# Nanobody design review: beta-microseminoprotein

The target is beta-microseminoprotein from Archelosauria, possibly a single domain of it.

Target sequence: MGPVSHSKSLKCFENLKITMGCVENRKLYHFGVVWKTKDCFRCECQPRAMICCSLVFRPTKYDRENCIAMFHKKSCSMRVVWKSDPQEPCNVFAGVG

Starting nanobody, numbered sequentially rather than by an antibody scheme: EVQLVESGGGQVETGGSLRLSCQASGSTSSIDNMAWFRQRPGKEREFVATIIWIDGDATYGSSVKGRFTISRDNAKSTVYLQMNSLKPEDTAVYYCYATSSYGESWGQGTQVTVSS

Predicted structure:
């Protein structure tokens, strides 16, 4: 699964529904149910489709020369840290997610 | 915890290639990122490349982009660094780095020497 942008600031995708609801990770979800996937997506089973949008905040403006973004799955975020000391956070001026 | 062991370092001539490996052990299902850093003689440690463990998305330092490729094999809990078009300034100790739910881990390093 990879991110696909469908809207302004969020990466979302949608799948065709089945008659009884939505299937994700081999589990059936009834219409109207909202859940989080293990890959940091928020999914909703709507009558027309299963809509999943990324929960991952992705920084877009930071000092790219001296800093890098690293994934933090537990919080579903990208942490921007110093290339010279990846335990130390960098300032982030903007992001999407 | 996650423990990291690098291998594949050695001596190579300018223009040559070398492939580094880093095998993770311990709580490897908790890994978020794996990365390579290097420390050139007389310099501070610097970023080389990182890869998001689950999807393989990679980012490179500007001095190595286009020449180095980071990759992973989740089944073997191993990350690789393919180094092509090597230059004398690539001479360094290369360190494997991982972040996980338990914090960060560093390998002990493997020496790469590029001779002219």
């Amino acid at each position: 699964m990879g991110p696909v942008s469908h809207s302004k600031s969020l990466k979302c995708f949608e799948n065709l529904k089945i008659t009884m609801g939505c299937v994700e990770n081999r589990k059936l979800y009834h219409f109207g149910v909202v859940w989080k996937t293990k890959d940091c997506f928020r999914c909703e089973c709507q009558p027309r489709a299963m809509i999943c949008c990324s929960l991952v905040f992705r920084p877009t403006k930071y000092d790219r020369e001296n800093c890098i973004a690293m994934f933090h799955k537990k919080s579903c975020s990208m942490r921007v840290v110093w290339k010279s000391d990846p335990q130390e956070p960098c300032n982030v001026f903007a992001g999407v997610g | 915890e996650v423990q990291l062991v690098e291998s594949g370092g050695g001596q190579v001539e300018t223009g040559g290639s070398l492939r580094l490996s880093c095998q993770a052990s311990g709580s490897t299902s908790s890994i978020d990122n794996m990365a390579w850093f290097r420390q050139r003689p007389g310099k501070e440690r610097e970023f080389v490349a990182t890869i998001i463990w689950i999807d393989g998305d990679a980012t490179y330092g500007s001095s190595v982009k286009g020449r180095f490729t980071i990759s992973r094999d989740n089944a073997k809990s191993t990350v690789y660094l393919q180094m092509n078009s090597l230059k004398p300034e690539d001479t360094a100790v290369y360190y494997c780095y991982a972040t996980s739910s338990y914090g960060e881990s560093w390998g002990q390093g493997t020496q790469v020497t590029v001779s002219s």

All structures and binding outcomes here are computed predictions, and none has been measured in an experiment.

## CDR1 and CDR3 opposite target Met70 and Phe71

Trial 1 makes the substitution A35Y in CDR1, where the binder's alanine only grazes target Met70. Swapping in tyrosine is predicted to leave a far weaker binder, and the starting design remains the parent sequence, the best so far and the basis for the next trial. The variant has no reliable placement on the target. A likely reason is that the space beside Met70 admits a methyl group but not an aromatic ring.

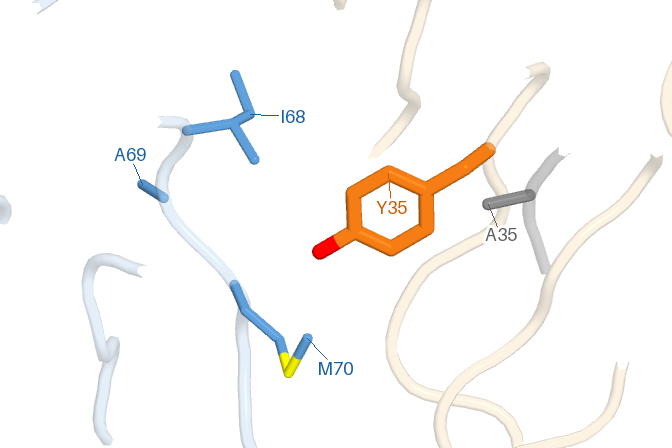
A35Y, with the old side chain in gray, the new one in orange, and target Ile68, Ala69 and Met70 in blue. In every panel, a dashed line is a polar contact in that particular model; only those that persist from model to model count as bonds in the text.

Trial 2, N33W, replaces a CDR1 asparagine that rests against target Met70 and Phe71 and hydrogen-bonds to the Phe71 backbone. In this variant, the predicted hold on the target is much weaker, with no dependable bound arrangement. Asparagine's short amide suits the exposed edge of a strand, and tryptophan probably cannot reproduce that bond in the same space.

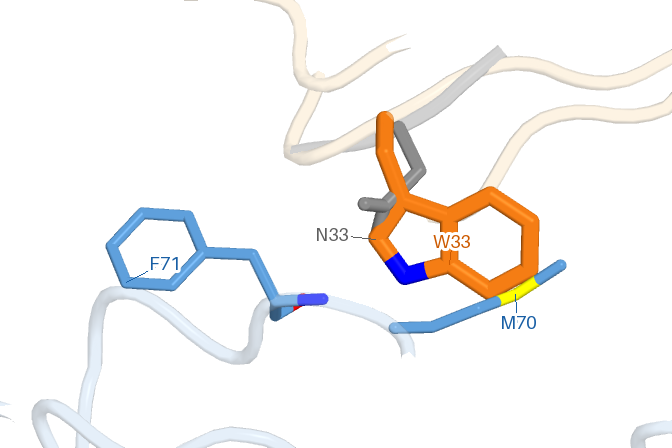
N33W laid onto the parent's pose, beside target Met70 and Phe71.

Trial 3 combines D32V/I52A/T99S. Binder Asp32 in CDR1 touches target Phe71 and hydrogen-bonds to the Lys73 backbone, Ile52 in CDR2 lies against target Phe71 and Met78, and Thr99 in CDR3 brushes target Met70 and Phe71. Predicted binding deteriorates sharply versus the parent sequence. The new contacts are uncertain. Losing a hydrogen-bonding group and some hydrophobic cover could both matter, but the effects cannot be separated.

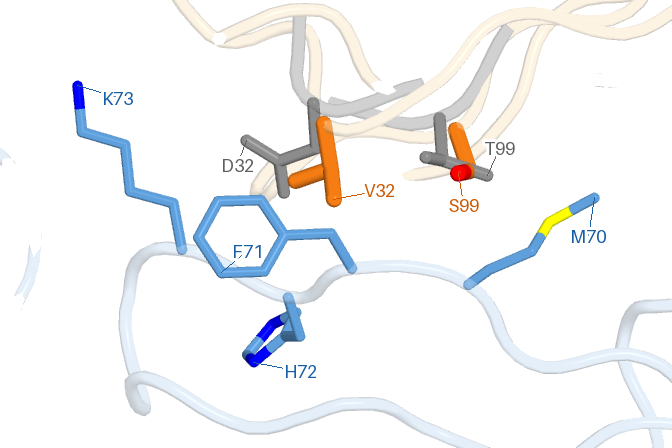
D32V and T99S superimposed on the parent's pose, with target Met70, Phe71, His72 and Lys73.

Trial 4, T99G, removes the threonine side chain that lightly meets target Met70 and Phe71. Glycine is expected to make the nanobody a much weaker binder, and no convincing complex emerges. Such slight contacts hardly explain so large a loss, so the threonine may also help shape CDR3, which glycine would loosen.

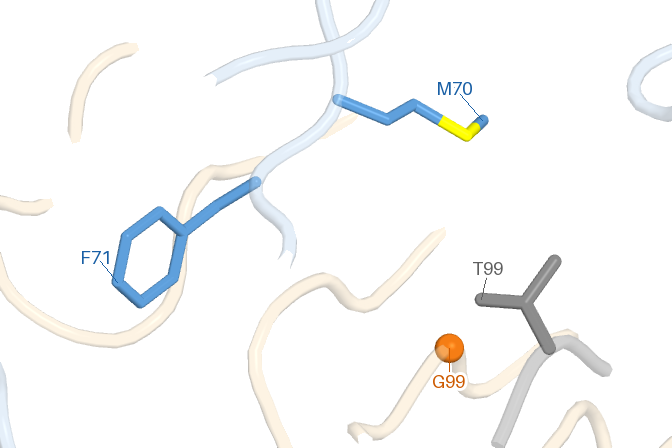
T99G beside target Met70 and Phe71.

Trial 5, N33Q/Y97H/T99K, changes binder Asn33, with its bond to the target Phe71 backbone, and the lightly engaged Thr99, along with CDR3's Tyr97, which sits against target Met70 and Pro86. The variant's modelled hold is far weaker, and its position is unresolved. Glutamine may carry the amide too far, histidine offers less hydrophobic surface, and lysine brings charge toward a nonpolar patch. Any of these could be responsible.

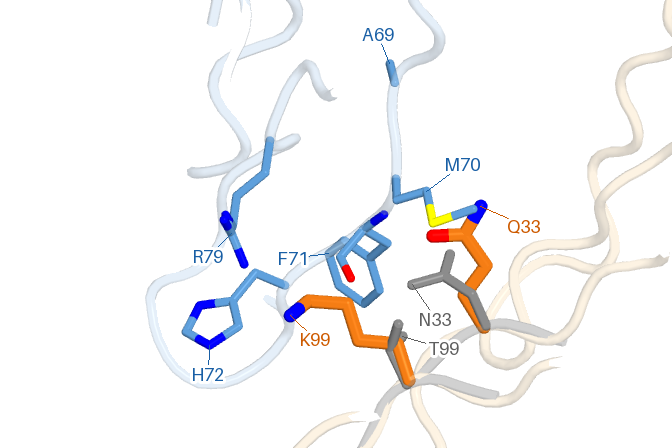
N33Q and T99K laid onto the parent's pose, with target Ala69, Met70, Phe71, His72 and Arg79.

Trial 6, Y97D, changes only the tyrosine lying against target Met70 and Pro86. Computed binding falls far below that of the parent sequence, leaving no trustworthy contacts to inspect. Methionine and proline offer nonpolar surfaces that suit an aromatic ring, whereas a short, charged aspartate would probably cover them poorly and be costly to bury.

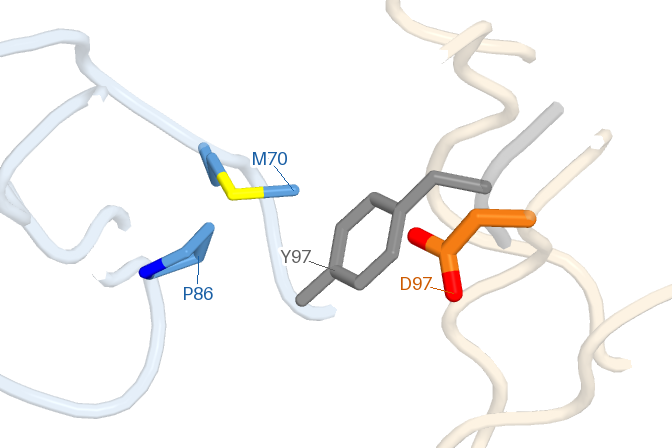
Y97D with target Met70 and Pro86.

Trial 7, N33V, returns to the asparagine that contacts target Met70 and bonds to the Phe71 backbone. Valine is predicted to give a far weaker binder, with no settled pose. It is close to asparagine in size, but its side chain cannot hydrogen-bond. Taken with N33W, this suggests that the lost backbone bond matters, since excess bulk would not explain both results.

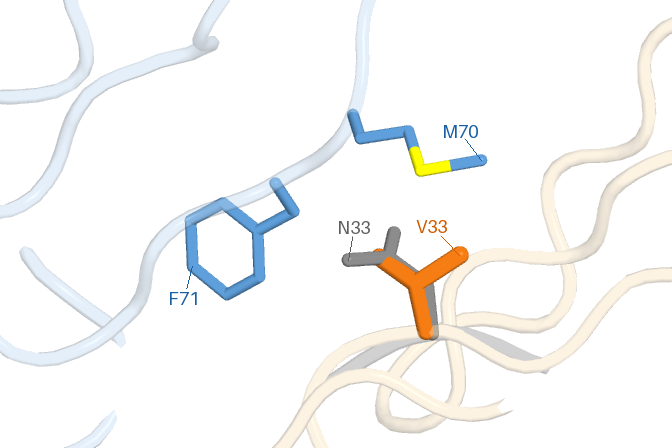
N33V superimposed on the parent's pose, next to target Met70 and Phe71.

Trial 8 is T28I/N33L/T99L. Binder Thr28 in CDR1 has no consistent target partner, while Asn33 meets target Met70 and Phe71 closely and Thr99 meets them faintly. The predicted hold of this variant is much weaker, and its contacts cannot be assigned. The result fits a need for the Asn33 amide, although the other substitutions may contribute.

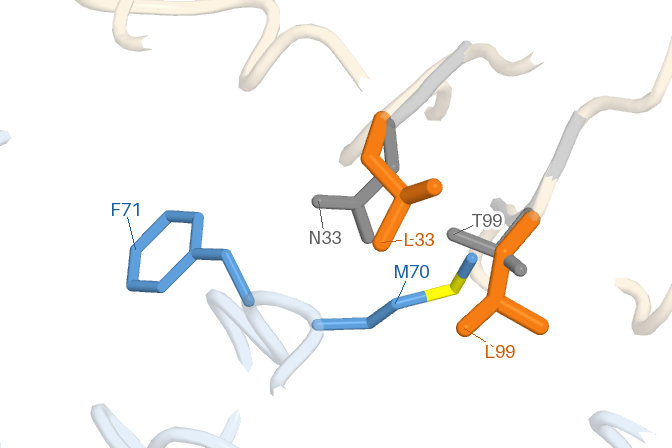
N33L and T99L laid onto the parent's pose, with target Met70 and Phe71.

Trial 9, T99P, puts proline where threonine skims target Met70 and Phe71. Modelled binding deteriorates steeply versus the parent sequence, and the nanobody finds no clear seat. Proline restricts the backbone and removes its amide hydrogen, so it may, like glycine, disturb the conformation of CDR3.

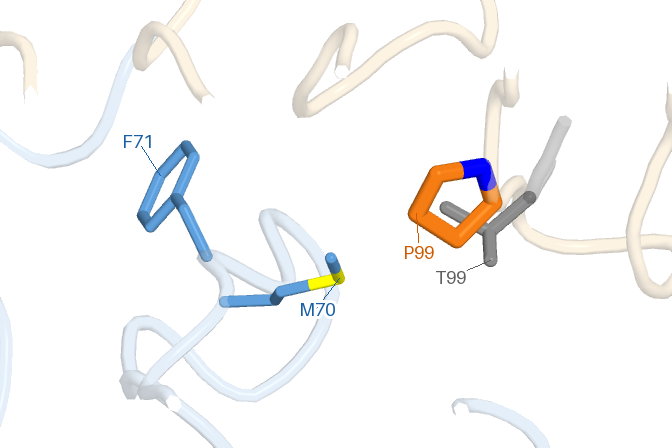
T99P next to target Met70 and Phe71.

Trial 10, T99V, keeps the branched shape of that lightly touching threonine but exchanges its hydroxyl for a methyl. Swapping in valine is predicted to weaken the binder, though less severely than glycine or proline, and the parent sequence stays unchanged. Val99 now leans on target His72. Elsewhere, binder Asp32 reaches His72, Phe47 forms a backbone-to-backbone hydrogen bond with target Lys83, and Thr59 meets target Ile68, while Glu104 loses its packing against target Gln87. These contacts do not readily explain the decline. The single substitutions at binder position 99 suggest that both threonine's shape and its hydroxyl are useful.

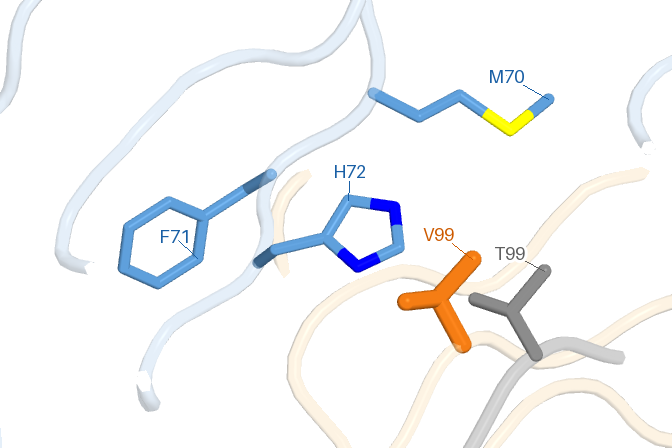
T99V with target Met70, Phe71 and His72.

## CDR2 and the surrounding loop contacts

Trial 11, I52V, trims a carbon from the CDR2 isoleucine that contacts target Phe71 and Met78. In this variant, the predicted hold is stronger, and I52V is carried into the parent sequence. Val52 keeps the same partners. Binder Tyr97 gains a hydrogen bond to target Gln87, while framework Trp106 loses contact with target Pro86. The smaller side chain may let the nanobody settle differently while preserving the hydrophobic contact.

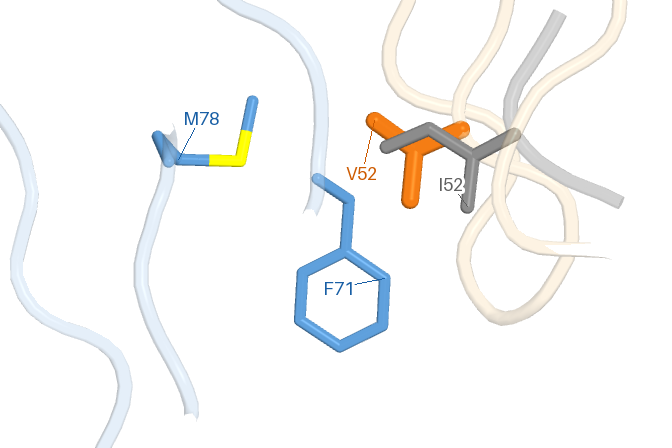
I52V beside target Phe71 and Met78.

Trial 12 applies T50S/V52Y/Y97H to the new parent. Binder Thr50 grazes target Ala69 and Met70, Val52 meets target Phe71 and Met78, and Tyr97 covers target Met70 and Pro86 while bonding to Gln87. Predicted binding drops heavily, with no credible docking arrangement. Tyrosine may crowd position 52, but Y97H also appeared in the much weaker variant of trial 5, so the cause remains open.

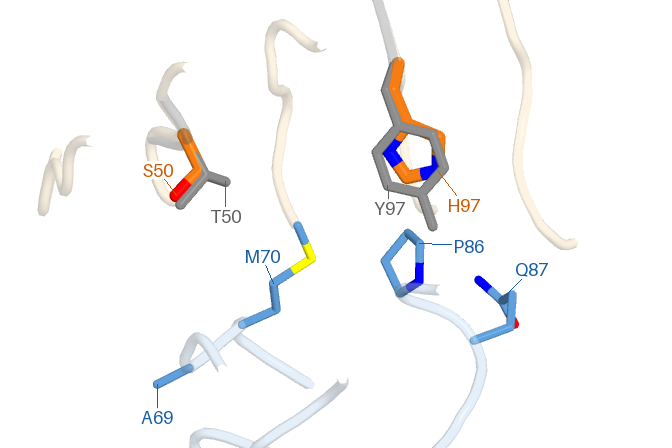
Y97H and T50S laid onto the parent's pose, with target Ala69, Met70, Pro86 and Gln87.

Trial 13 is N33L/I54N/E104Y. Besides Asn33 and its bond to target Phe71, it alters CDR2's Ile54, which rests on target Asp39 and Phe71, and CDR3's Glu104, which touches and hydrogen-bonds to target Gln87. These substitutions are expected to leave a much weaker binder. Its placement is uncertain. Losing Asn33 could be sufficient, so the trial says little about the other positions.

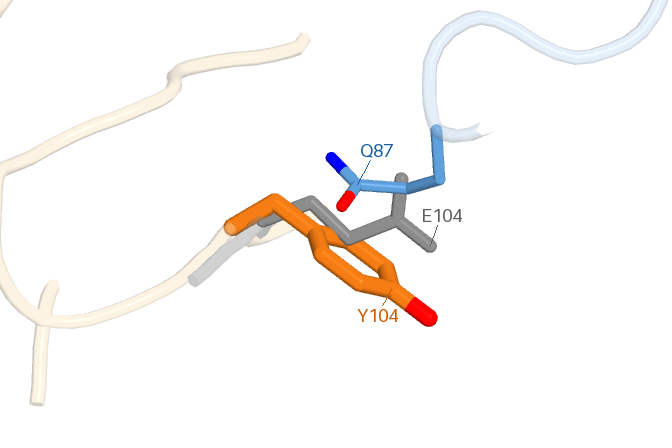
E104Y superimposed on the parent's pose, near target Gln87.

Trial 14, N33S/D55T/Y97W, changes residues that each hydrogen-bond to the target: Asn33 to the Phe71 backbone, CDR2's Asp55 to Ser9, and Tyr97 to Gln87. The variant's computed hold is far weaker, without a well-defined complex. Serine may be too short to stand in for asparagine, and tryptophan may fit poorly against target Met70 and Pro86, though neither is tested alone.

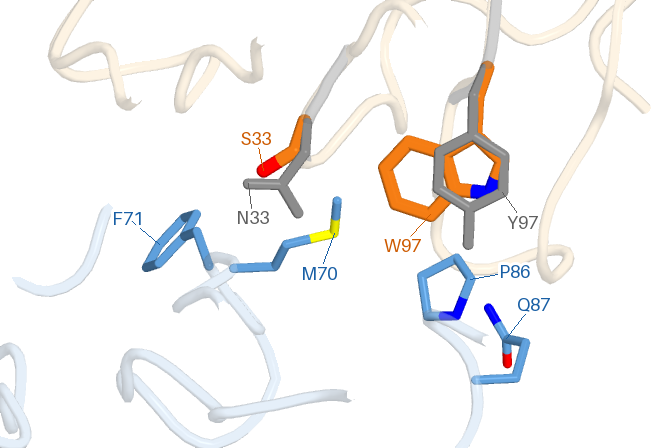
Y97W and N33S laid onto the parent's pose, with target Met70, Phe71, Pro86 and Gln87.

Trial 15 makes D32L/I54H/E104N. Binder Asp32 touches target Phe71 and bonds to the Lys73 backbone, Ile54 contacts target Asp39 and Phe71, and Glu104 bonds to target Gln87. Predicted binding deteriorates greatly versus the parent sequence, and no new contacts can be trusted. As in trial 3, a nonpolar side chain at position 32 cannot keep the backbone bond, a plausible but unproven common cause.

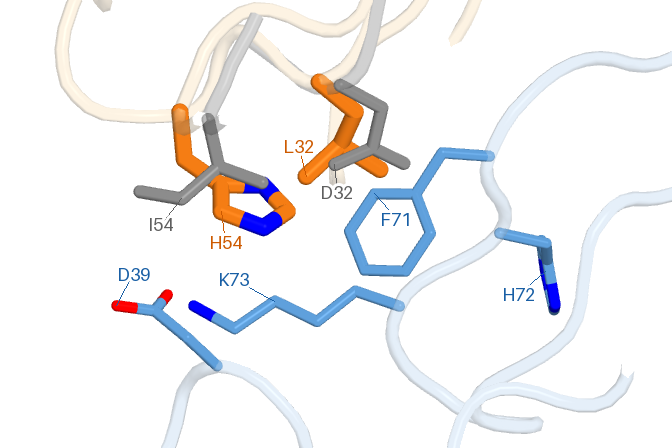
D32L and I54H with target Asp39, Phe71, His72 and Lys73.

Trial 16 makes I54Y/S100R/E104Q. Binder Ile54 lies against target Asp39 and Phe71, Ser100 in CDR3 has no regular partner, and Glu104 bonds to target Gln87. Swapping in this set is predicted to give a stronger binder, and all three substitutions join I52V in the parent sequence.

Tyr54 retains the isoleucine's contacts and also reaches target Phe41. Arg100 makes no lasting contact, and Gln104 touches target Gln87 without a hydrogen bond. Binder Tyr97 also loses its bond to Gln87. Relative to the previous parent, binder Asp32 gains packing against target Lys73, Phe37 meets target Met70, and the Ser101 backbone bonds to target His72. An aromatic ring near the target's Phe41 and Phe71 is an appealing explanation, but no variant isolates it.

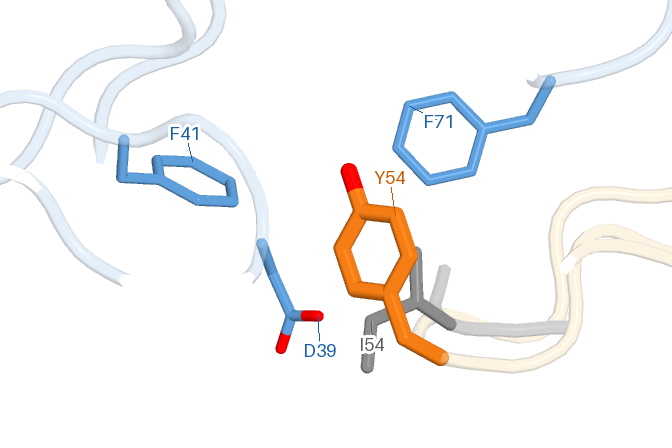
I54Y with target Asp39, Phe41 and Phe71.

## CDR3 beside target Gln87 and Lys74

Trial 17, Q104T, shortens the binder glutamine resting against target Gln87. In this variant, the predicted hold is essentially unchanged, and the parent sequence keeps Gln104. Thr104 trades the packing for a hydrogen bond to Gln87, which suggests that either kind of contact serves about equally here.

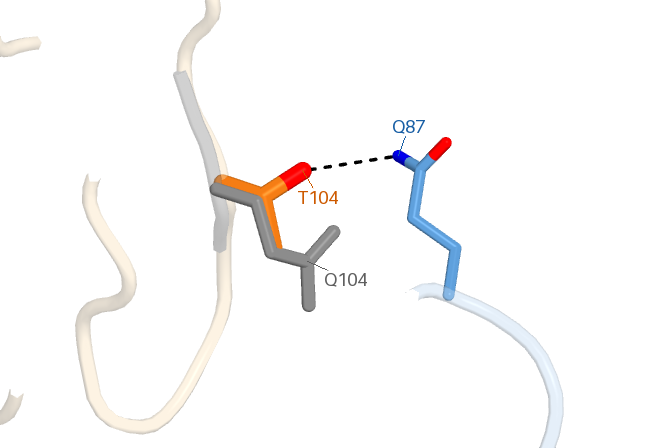
Q104T beside target Gln87.

Trial 18, S101R, replaces the CDR3 serine that touches target Lys74 and bonds through its own backbone to target His72. Modelled binding deteriorates versus the parent sequence, so Ser101 stays. Arg101 still contacts Lys74, but the bond to His72 disappears. A long, positive side chain beside a lysine may shift the loop enough to break that bond.

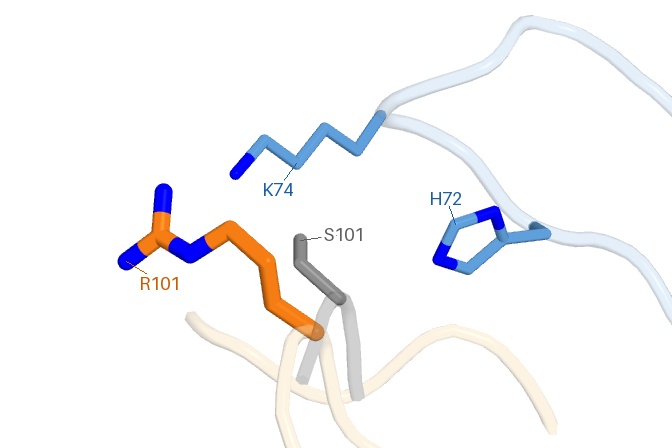
S101R with target His72 and Lys74.

## The interface as a whole

The best design overall is the trial 16 variant, carrying I52V/I54Y/S100R/E104Q. It is predicted to bind better than the starting nanobody, with moderate confidence in the modelled interface.

Final sequence: EVQLVESGGGQVETGGSLRLSCQASGSTSSIDNMAWFRQRPGKEREFVATIVWYDGDATYGSSVKGRFTISRDNAKSTVYLQMNSLKPEDTAVYYCYATRSYGQSWGQGTQVTVSS

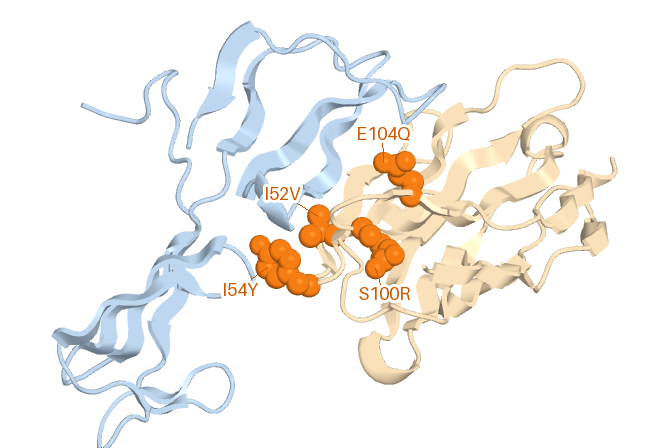
The whole final complex, with the target in pale blue, the binder in pale orange, and the side chains that differ from the start as orange spheres.

The predictions favor a binder that covers the target strand around Met70 and Phe71 while hydrogen-bonding to the nearby backbone. Binder Asn33 is the clearest case: it bonds to the Phe71 backbone, and every variant lacking it is predicted to bind far more weakly. Asp32 plays a similar part at target Lys73, although its replacements appear only in combinations. In CDR3, the predictions favor aromatic Tyr97 against target Met70 and Pro86, threonine at 99 despite its faint contacts, and a small serine at 101 beside target His72 and Lys74.

In CDR2, compact, hydrophobic valine is preferred to isoleucine at 52, where it retains target Phe71 in the final model. Tyrosine at 54 reaches target Asp39, Phe41 and Phe71 as part of a favorable combination, and Thr59 meets target Ile68. The framework also supplies contacts that no trial tests: Phe37 with target Met70 and Pro86, Phe47 with target Ile68 and Lys83, and Trp106 with target Pro86, a contact present again in the final model. Binder position 104 has some latitude, accepting polar glutamine or threonine.

The predictions argue against a large ring at binder position 35, nonpolar replacements for Asn33, aspartate at 97, glycine, proline or even valine at 99, and arginine at 101. They favor keeping the short polar side chains along the target backbone and adjusting the hydrophobic fit around target Phe71 from CDR2.